# Shaping a nanobody against a YkuD domain

The target was a YkuD domain-containing protein from an unclassified member of the Cyanobacteriota, and the sequence may represent just one domain of it.

Target sequence: MGMSYMLTFFMDLRPSNTLLEGRMILTKNGELIDIYRATSGSVGNQDRDDTDSKGRGAIPATMEVGLKNYWVETKAIPMPNKKGIEGNFYAIKPFTVSVGGVQRGDFGVHADANVPGSAGCIVLPPDGNGWKVFQERMRDISKEGVGRVPLQVVYW

The site lay across several strands, including Met6, Phe10, Arg23, Ile25, Leu32 and Val154, and loops bearing Asn29, Gly30 and Trp156. The binder was a 118-residue nanobody, numbered sequentially rather than by an antibody scheme.

Starting design: EVQLVESGGGLVQPGGSLRLSCTASGMIYRILQMGWYRQAPGNQRELAATIYIGDQTLYADSVKGRFTISRDKNTVYLQMNSLKPEDTAVYYCHLLFLDRSLDAGFYWGQGTQVTVSS

Structure prediction before any mutation:
């Protein structure tokens, strides 16, 4: 309890011809640790009604799928040869959710490698230090014996 | 250019109740969190309770079941029931927010004294 971490991902979903970008923040005991540039979903598929679009839309909001929170696993899964990831992958649980009668899943946090955006994973742009810092934080949290961090996904 | 206005502290007998409030105003695009931290003399400041943008809450173990945090727009409330002498502290409102550039900022309130004593 004295070492409670929280991740919050938020984005203003709307119709767009360009990749929309939001933010993900990390707090510890309610105090800000980091803020990251982040996005979810692909160009043209980041509207509010796209969260039930398997393989295209943003990760569904936590409230939309009836969850208290998702969880981000703090131990990386190395996927150096997985196209679209090409590096560390931090799994998001639960593995599958239902939104508007559609099953979606296999979400994670990883770098935005080759094509801007994602099929639903929360991705951090490769430019700047955000992805490096996120990985350092997850490693440090894992070393504290914390295997998962709660994740809130909130859209406006 | 952000202001926090705290109220509701005071002196109360053990077993009593108090309700703290804190209103945020100024150049705020989105409120990410509001919460309450407390500091007793000779101690480090510690979290009492916080409420996140998605309405999930976090409580310190020492107050769980006795304190309830809630938020209405830009105002956060802490309902403190079954107060004990060890709850005696200065309670600070905490705001975590985004500006319109999506930069994060935070503010601490000036603090309000809560004293639980017979």
């Amino acid at each position: 309890m004295g070492m409670s971490y929280m991740l919050t991902f938020f984005m203003d979903l709307r119709p767009s011809n360009t990749l929309l970008e939001g933010r993900m923040i990390l707090t510890k005991n309610g105090e800000l640790i980091d803020i990251y540039r982040a996005t979810s979903g692909s160009v043209g598929n980041q509207d509010r009604d796209d969260t039930d679009s398997k393989g295209r839309g943003a990760i569904p909001a936590t409230m939309e799928v009836g969850l208290k929170n998702y969880w981000v696993e703090t131990k990386a899964i190395p996927m150096p040869n997985k196209k679209g990831i090409e590096g560390n992958f931090y799994a998001i649980k639960p593995f599958t959710v239902s939104v508007g009668g559609v099953q979606r899943g296999d979400f994670g946090v990883h770098a935005d490698a080759n094509v801007p955006g994602s099929a639903g994973c929360i991705v951090l742009p490769p430019d700047g230090n955000g992805w490096k810092v996120f990985q350092e934080r997850m490693r440090d949290i894992s070393k504290e014996g914390v295997g998962r961090v709660p994740l809130q996904v909130v859209y406006w | 250019e952000v202001q926090l206005v705290e109220s509701g502290g005071g002196l109360v007998q053990p077993g009593g109740s108090l309700r703290l409030s804190c209103t945020a105003s100024g150049m705020i695009y989105r409120i990410l969190q509001m919460g309450w931290y407390r500091q007793a003399p000779g101690n480090q400041r510690e979290l009492a309770a916080t409420i996140y943008i998605g309405d999930q809450t976090l409580y310190a173990d020492s107050v769980k079941g006795r304190f309830t945090i809630s938020r209405d727009k830009n105002t956060v409330y802490l309902q403190m029931n079954s107060l004990k002498p060890e709850d005696t502290a200065v309670y600070y409102c905490h705001l975590l927010f985004l500006d319109r550039s999506l930069d994060a900022g935070f503010y601490w309130g000036q603090g309000t004294q809560v004293t639980v004593s017979s």

All structures and binding effects described here were computed, not measured in a laboratory.

## CDR1 and the target's Trp156

Round 1 changed the binder's tyrosine 29 to leucine, and the design was predicted to bind worse than the start. Neither side chain touched the target steadily, but the binder's Ile53 lost its contact with the target's Trp156. Tyr29 may have helped indirectly by shaping CDR1.

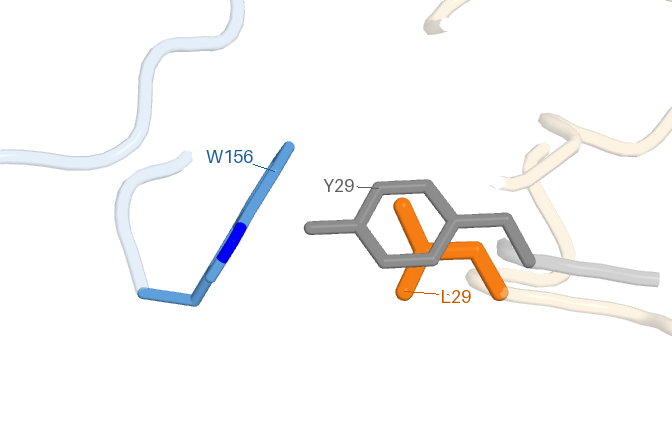
Tyrosine 29 to leucine near Trp156, with the old side chain gray, the new one orange and the target blue. Each close-up shows one of several predicted models, with close polar atoms joined by dashes; only those that persist from model to model count as bonds in the text.

Round 2 paired arginine 30 to asparagine with leucine 58 to tyrosine, in CDR2. Predicted binding was worse. Arg30 had rested on the target's Trp156, which the shorter asparagine only grazed, and Tyr58 traded the target's Ser4 and Asn29 for Lys68. The nanobody shifted, and its Gln33 let go of the target's Gly30.

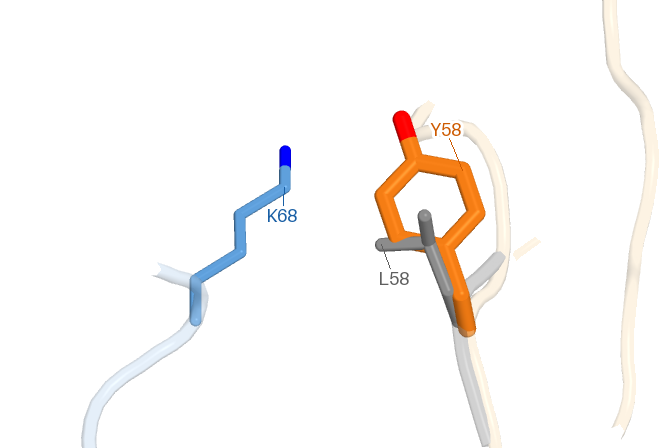
Leucine 58 to tyrosine beside the target's Lys68, with the old binder laid onto the new pose.

In round 3, arginine 30 to serine was predicted to bind far worse. Arginine can lay its long chain and positive charge against an aromatic ring, which serine cannot imitate. Even so, Ser30 still lay against the target's Trp156, so the contacts did not explain the size of the drop.

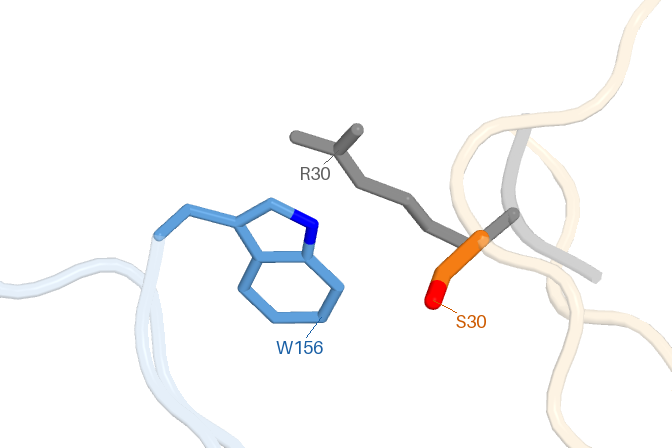
Arginine 30 to serine beside the target's Trp156.

## CDR2 and its surroundings

Round 4 took leucine 58 to asparagine, with a far worse prediction for binding. Leucine had nestled against the target's Ser4 and Asn29, whereas asparagine merely brushed Ser4. The two are similar in size, which suggested that a nonpolar surface mattered here.

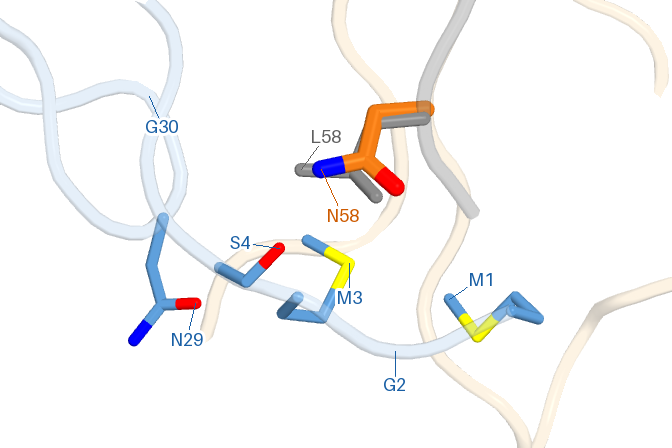
Leucine 58 to asparagine near the target's Ser4, Asn29 and Gly30.

Round 5 combined glycine 54 to tyrosine, tyrosine 59 to asparagine and alanine 104 to arginine. The result was predicted to bind worse. Where glycine had offered little, Tyr54 met the target's Thr62, Met63, Gln152 and Val154 and hydrogen-bonded to the Val153 backbone. Asn59 made no lasting contact, and Arg104 in CDR3 reached the target's Leu32 and Ile35. However, the binder's Leu32, Leu96 and Leu102 came away from the target's Ile25, Leu32 and Arg23, respectively, losses that may have outweighed the gains.

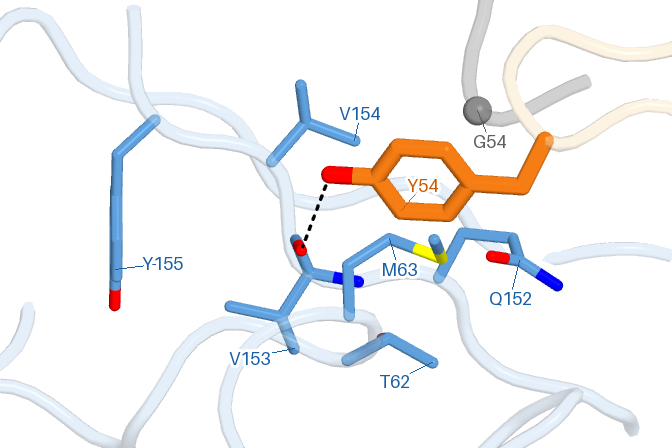
Glycine 54 to tyrosine among the target's Thr62, Met63, Gln152, Val153 and Val154.

With leucine 58 to phenylalanine, round 6 was predicted to bind worse. The ring kept the target's Ser4 but lost Asn29. Nonpolar character alone was apparently not enough, and a flat ring may have fitted less well than a branched chain.

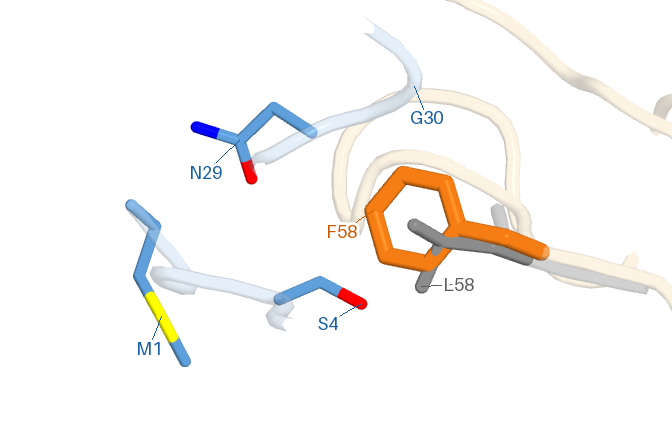
Leucine 58 to phenylalanine near the target's Ser4 and Asn29.

Round 7 changed tyrosine 52 to tryptophan, tyrosine 59 to phenylalanine and alanine 104 to lysine. Binding was predicted to be far worse. Tyr52 had sat against the target's Met6, but the new design could not be placed reliably, so its contacts were unknown. Extra bulk at 52 or charge at 104 was a possible cause, though neither was tested alone.

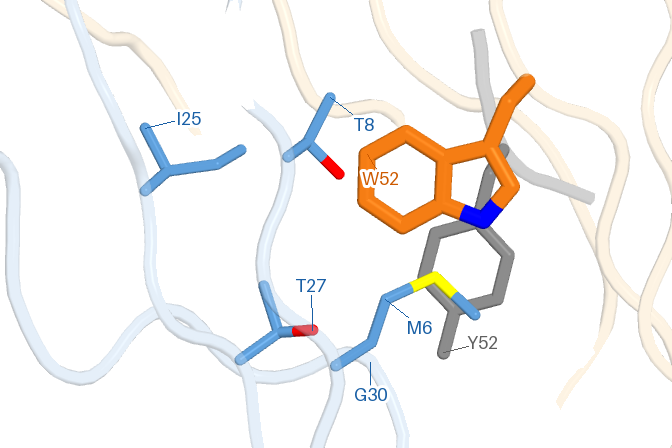
Tyrosine 52 to tryptophan near the target's Met6, Thr8 and Thr27.

## Across the three binding loops

Round 8 brought tyrosine 59 to histidine and aspartate 99 to threonine. This pair was predicted to bind better and was carried forward as the best design so far. Neither new residue held a steady contact, so any benefit was probably indirect. The binder's Leu98 gained the target's Trp156, while the binder's Leu32 and Leu58 left the target's Ile25 and Asn29.

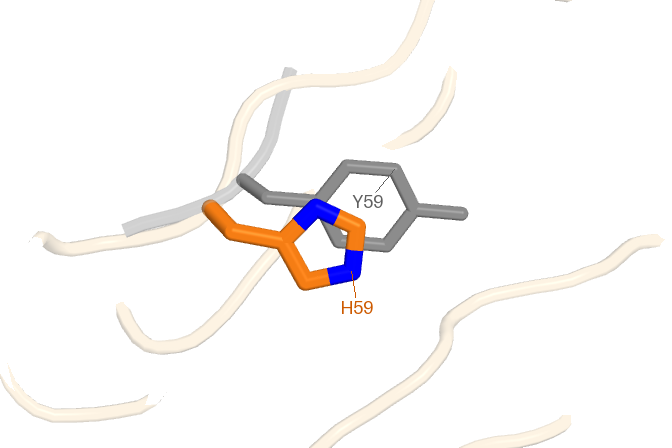
Tyrosine 59 to histidine, with no target residue close enough to be drawn.

Round 9 made arginine 30 to asparagine on its own, and it was predicted to bind worse than the round 8 design. Asparagine again only skimmed the target's Trp156, and the binder's Ile53 lost that ring too. Like serine, it pointed to short polar residues being poor substitutes here.

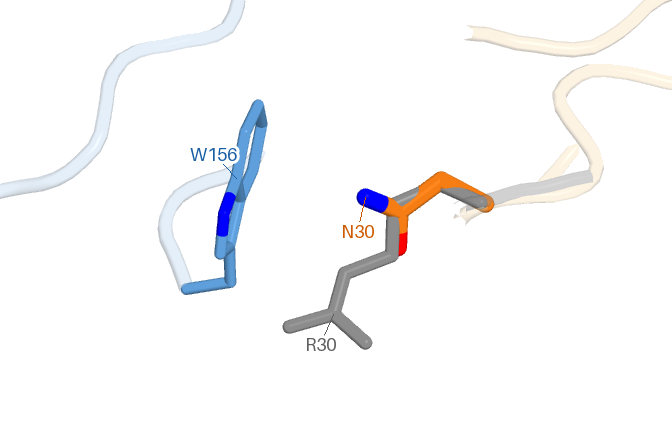
Arginine 30 to asparagine beside the target's Trp156.

For leucine 58 to isoleucine, in round 10, predicted binding was about the same, and leucine stayed. Isoleucine gave up the target's Ser4 and just brushed Met3. The binder's Tyr52 gained hydrogen bonds to the target's Thr27 and Gly30 backbone, while the binder's Gln33 lost its bond to Gly30. Another branched nonpolar chain thus seemed tolerable.

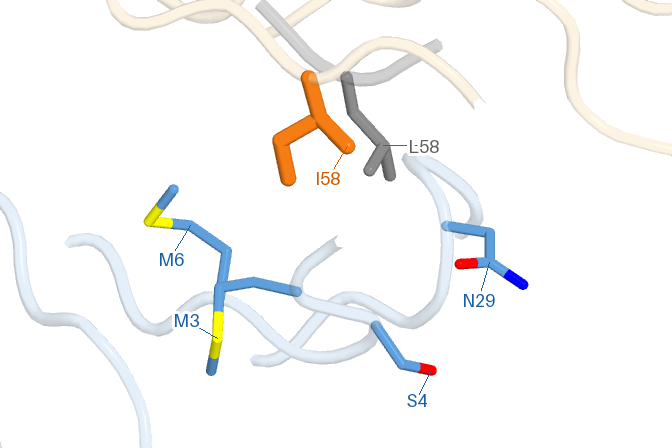
Leucine 58 to isoleucine near the target's Met3, Ser4 and Asn29.

Round 11 introduced leucine 32 to valine, glycine 54 to phenylalanine and leucine 102 to arginine. Together they were predicted to bind better, and all three entered the best design so far. Val32 withdrew from the target's Phe10, while Phe54 covered Met63, Gln152 and Val154, a surface glycine could not fill. Arg102 kept leucine's packing and backbone hydrogen bond with the target's Arg23, but came near the like-charged Arg14. The added ring was a plausible source of the gain, though it was not isolated.

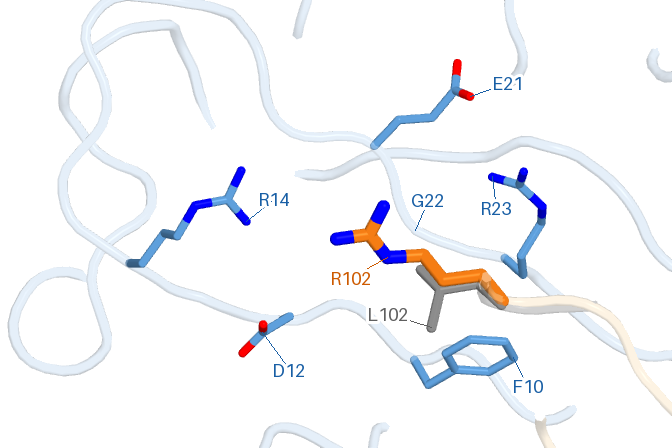
Leucine 102 to arginine near the target's Arg14, Glu21 and Arg23.

## CDR3 and the target's strands

Round 12 changed tyrosine 29 to phenylalanine, isoleucine 53 to threonine and arginine 102 to tyrosine. The design was predicted to bind far worse. Phe29 remained without a steady partner, and Thr53 only lightly met the target's Val154, Tyr155 and Trp156. Tyr102 kept the target's Arg23, added Trp156 and removed the charge beside Arg14. These contacts offered no clear reason for the fall.

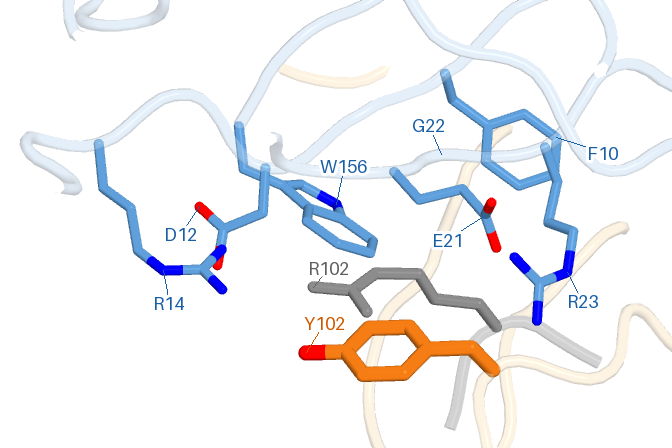
Arginine 102 to tyrosine near the target's Arg14, Arg23 and Trp156.

In round 13, arginine 30 to lysine, leucine 96 to glutamate and alanine 104 to valine were together predicted to bind far worse. Lys30 kept the target's Trp156 and formed a salt bridge with Asp12, and Val104 moved from the target's Leu32 to Phe10, Ile25 and Ile35. Glu96 put a charge near the target's Ile25 and Thr27, where shedding water may have been costly. The pose shifted, and the binder's framework Tyr37 lost both its packing on the target's Glu31 and its hydrogen bond to the Asn29 backbone.

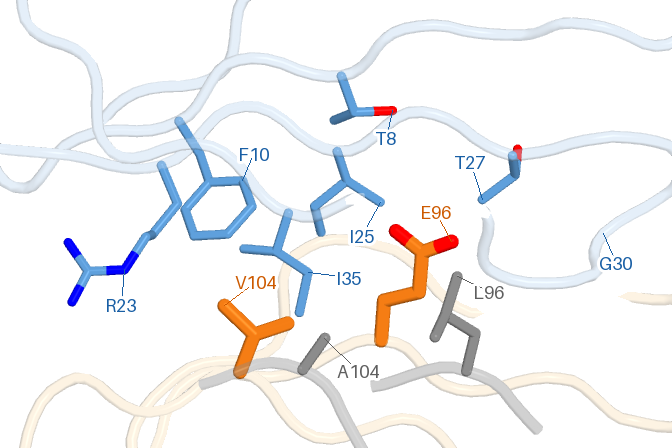
Alanine 104 to valine and leucine 96 to glutamate near the target's Phe10, Ile25, Thr27 and Ile35.

Round 14 tried arginine 30 to tyrosine, glutamine 56 to tyrosine and leucine 98 to methionine. Predicted binding hardly moved, and none was kept. Tyr30 extended from the target's Trp156 to Phe10 and Val154. Tyr56 packed against the target's Met6, Asn69 and Pro150 but gave up Lys68 and glutamine's hydrogen bond to Asn69. Met98 exchanged the target's Trp156 for Arg23 and Ile35. Gains and losses may have cancelled.

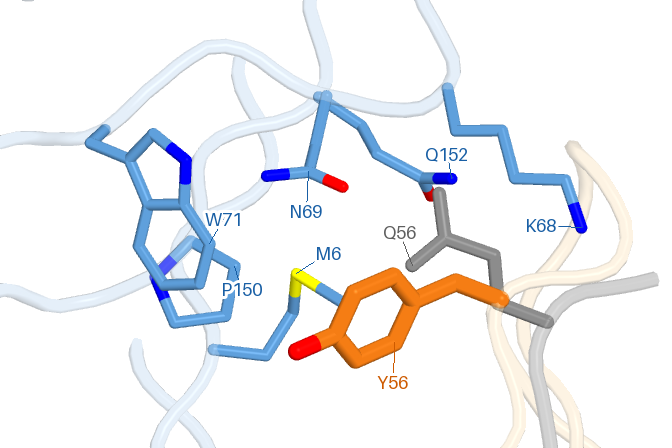
Glutamine 56 to tyrosine near the target's Met6, Lys68, Asn69 and Pro150.

Round 15 returned arginine 102 to leucine, which was predicted to bind better and was kept. Leucine preserved the packing and backbone hydrogen bond with the target's Arg23 without placing a positive charge beside Arg14. Relief of that repulsion was the likely reason, implying that round 11 had gained despite its arginine.

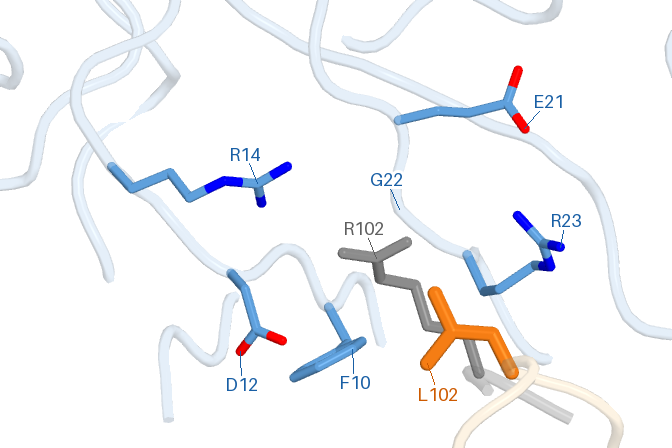
Arginine 102 to leucine near the target's Arg14 and Arg23.

## The whole interface

The round 15 design was the best overall, with a confidently modelled interface, and was predicted to bind far better than the start. It retained leucine 32 to valine, glycine 54 to phenylalanine, tyrosine 59 to histidine and aspartate 99 to threonine.

Final design: EVQLVESGGGLVQPGGSLRLSCTASGMIYRIVQMGWYRQAPGNQRELAATIYIFDQTLHADSVKGRFTISRDKNTVYLQMNSLKPEDTAVYYCHLLFLTRSLDAGFYWGQGTQVTVSS

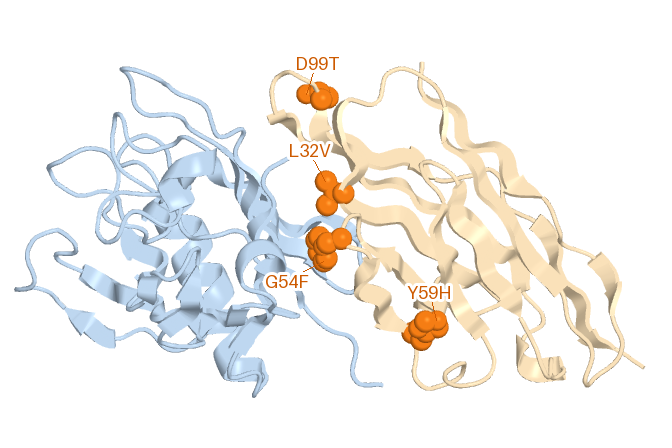
The final complex, with the target pale blue, the binder pale orange and side chains that differ from the start as orange spheres.

The predictions favored nonpolar cover for the target's strands. The binder's Phe54 lay over Met6, Thr8, Gln152 and Val154, its Leu98 over Phe10, Ile25 and Trp156, its Val32 on Ile25, and its Leu96 and Ala104 against the target's Leu32. Hydrogen bonds from the binder's Tyr37, Tyr52 and Gln56 reached the target's Asn29 backbone, Thr27 and Asn69, respectively.

Single changes gave the firmest guidance. They favored tyrosine over leucine at binder position 29, a long arginine at 30 against the target's Trp156, a branched nonpolar chain at 58, and neutral leucine at 102 against the target's Arg23. They argued against short polar residues at 30, asparagine or phenylalanine at 58, and positive charge near the target's Arg14. Charges at binder positions 96 and 104 also looked best avoided, although they were only ever tried alongside other changes.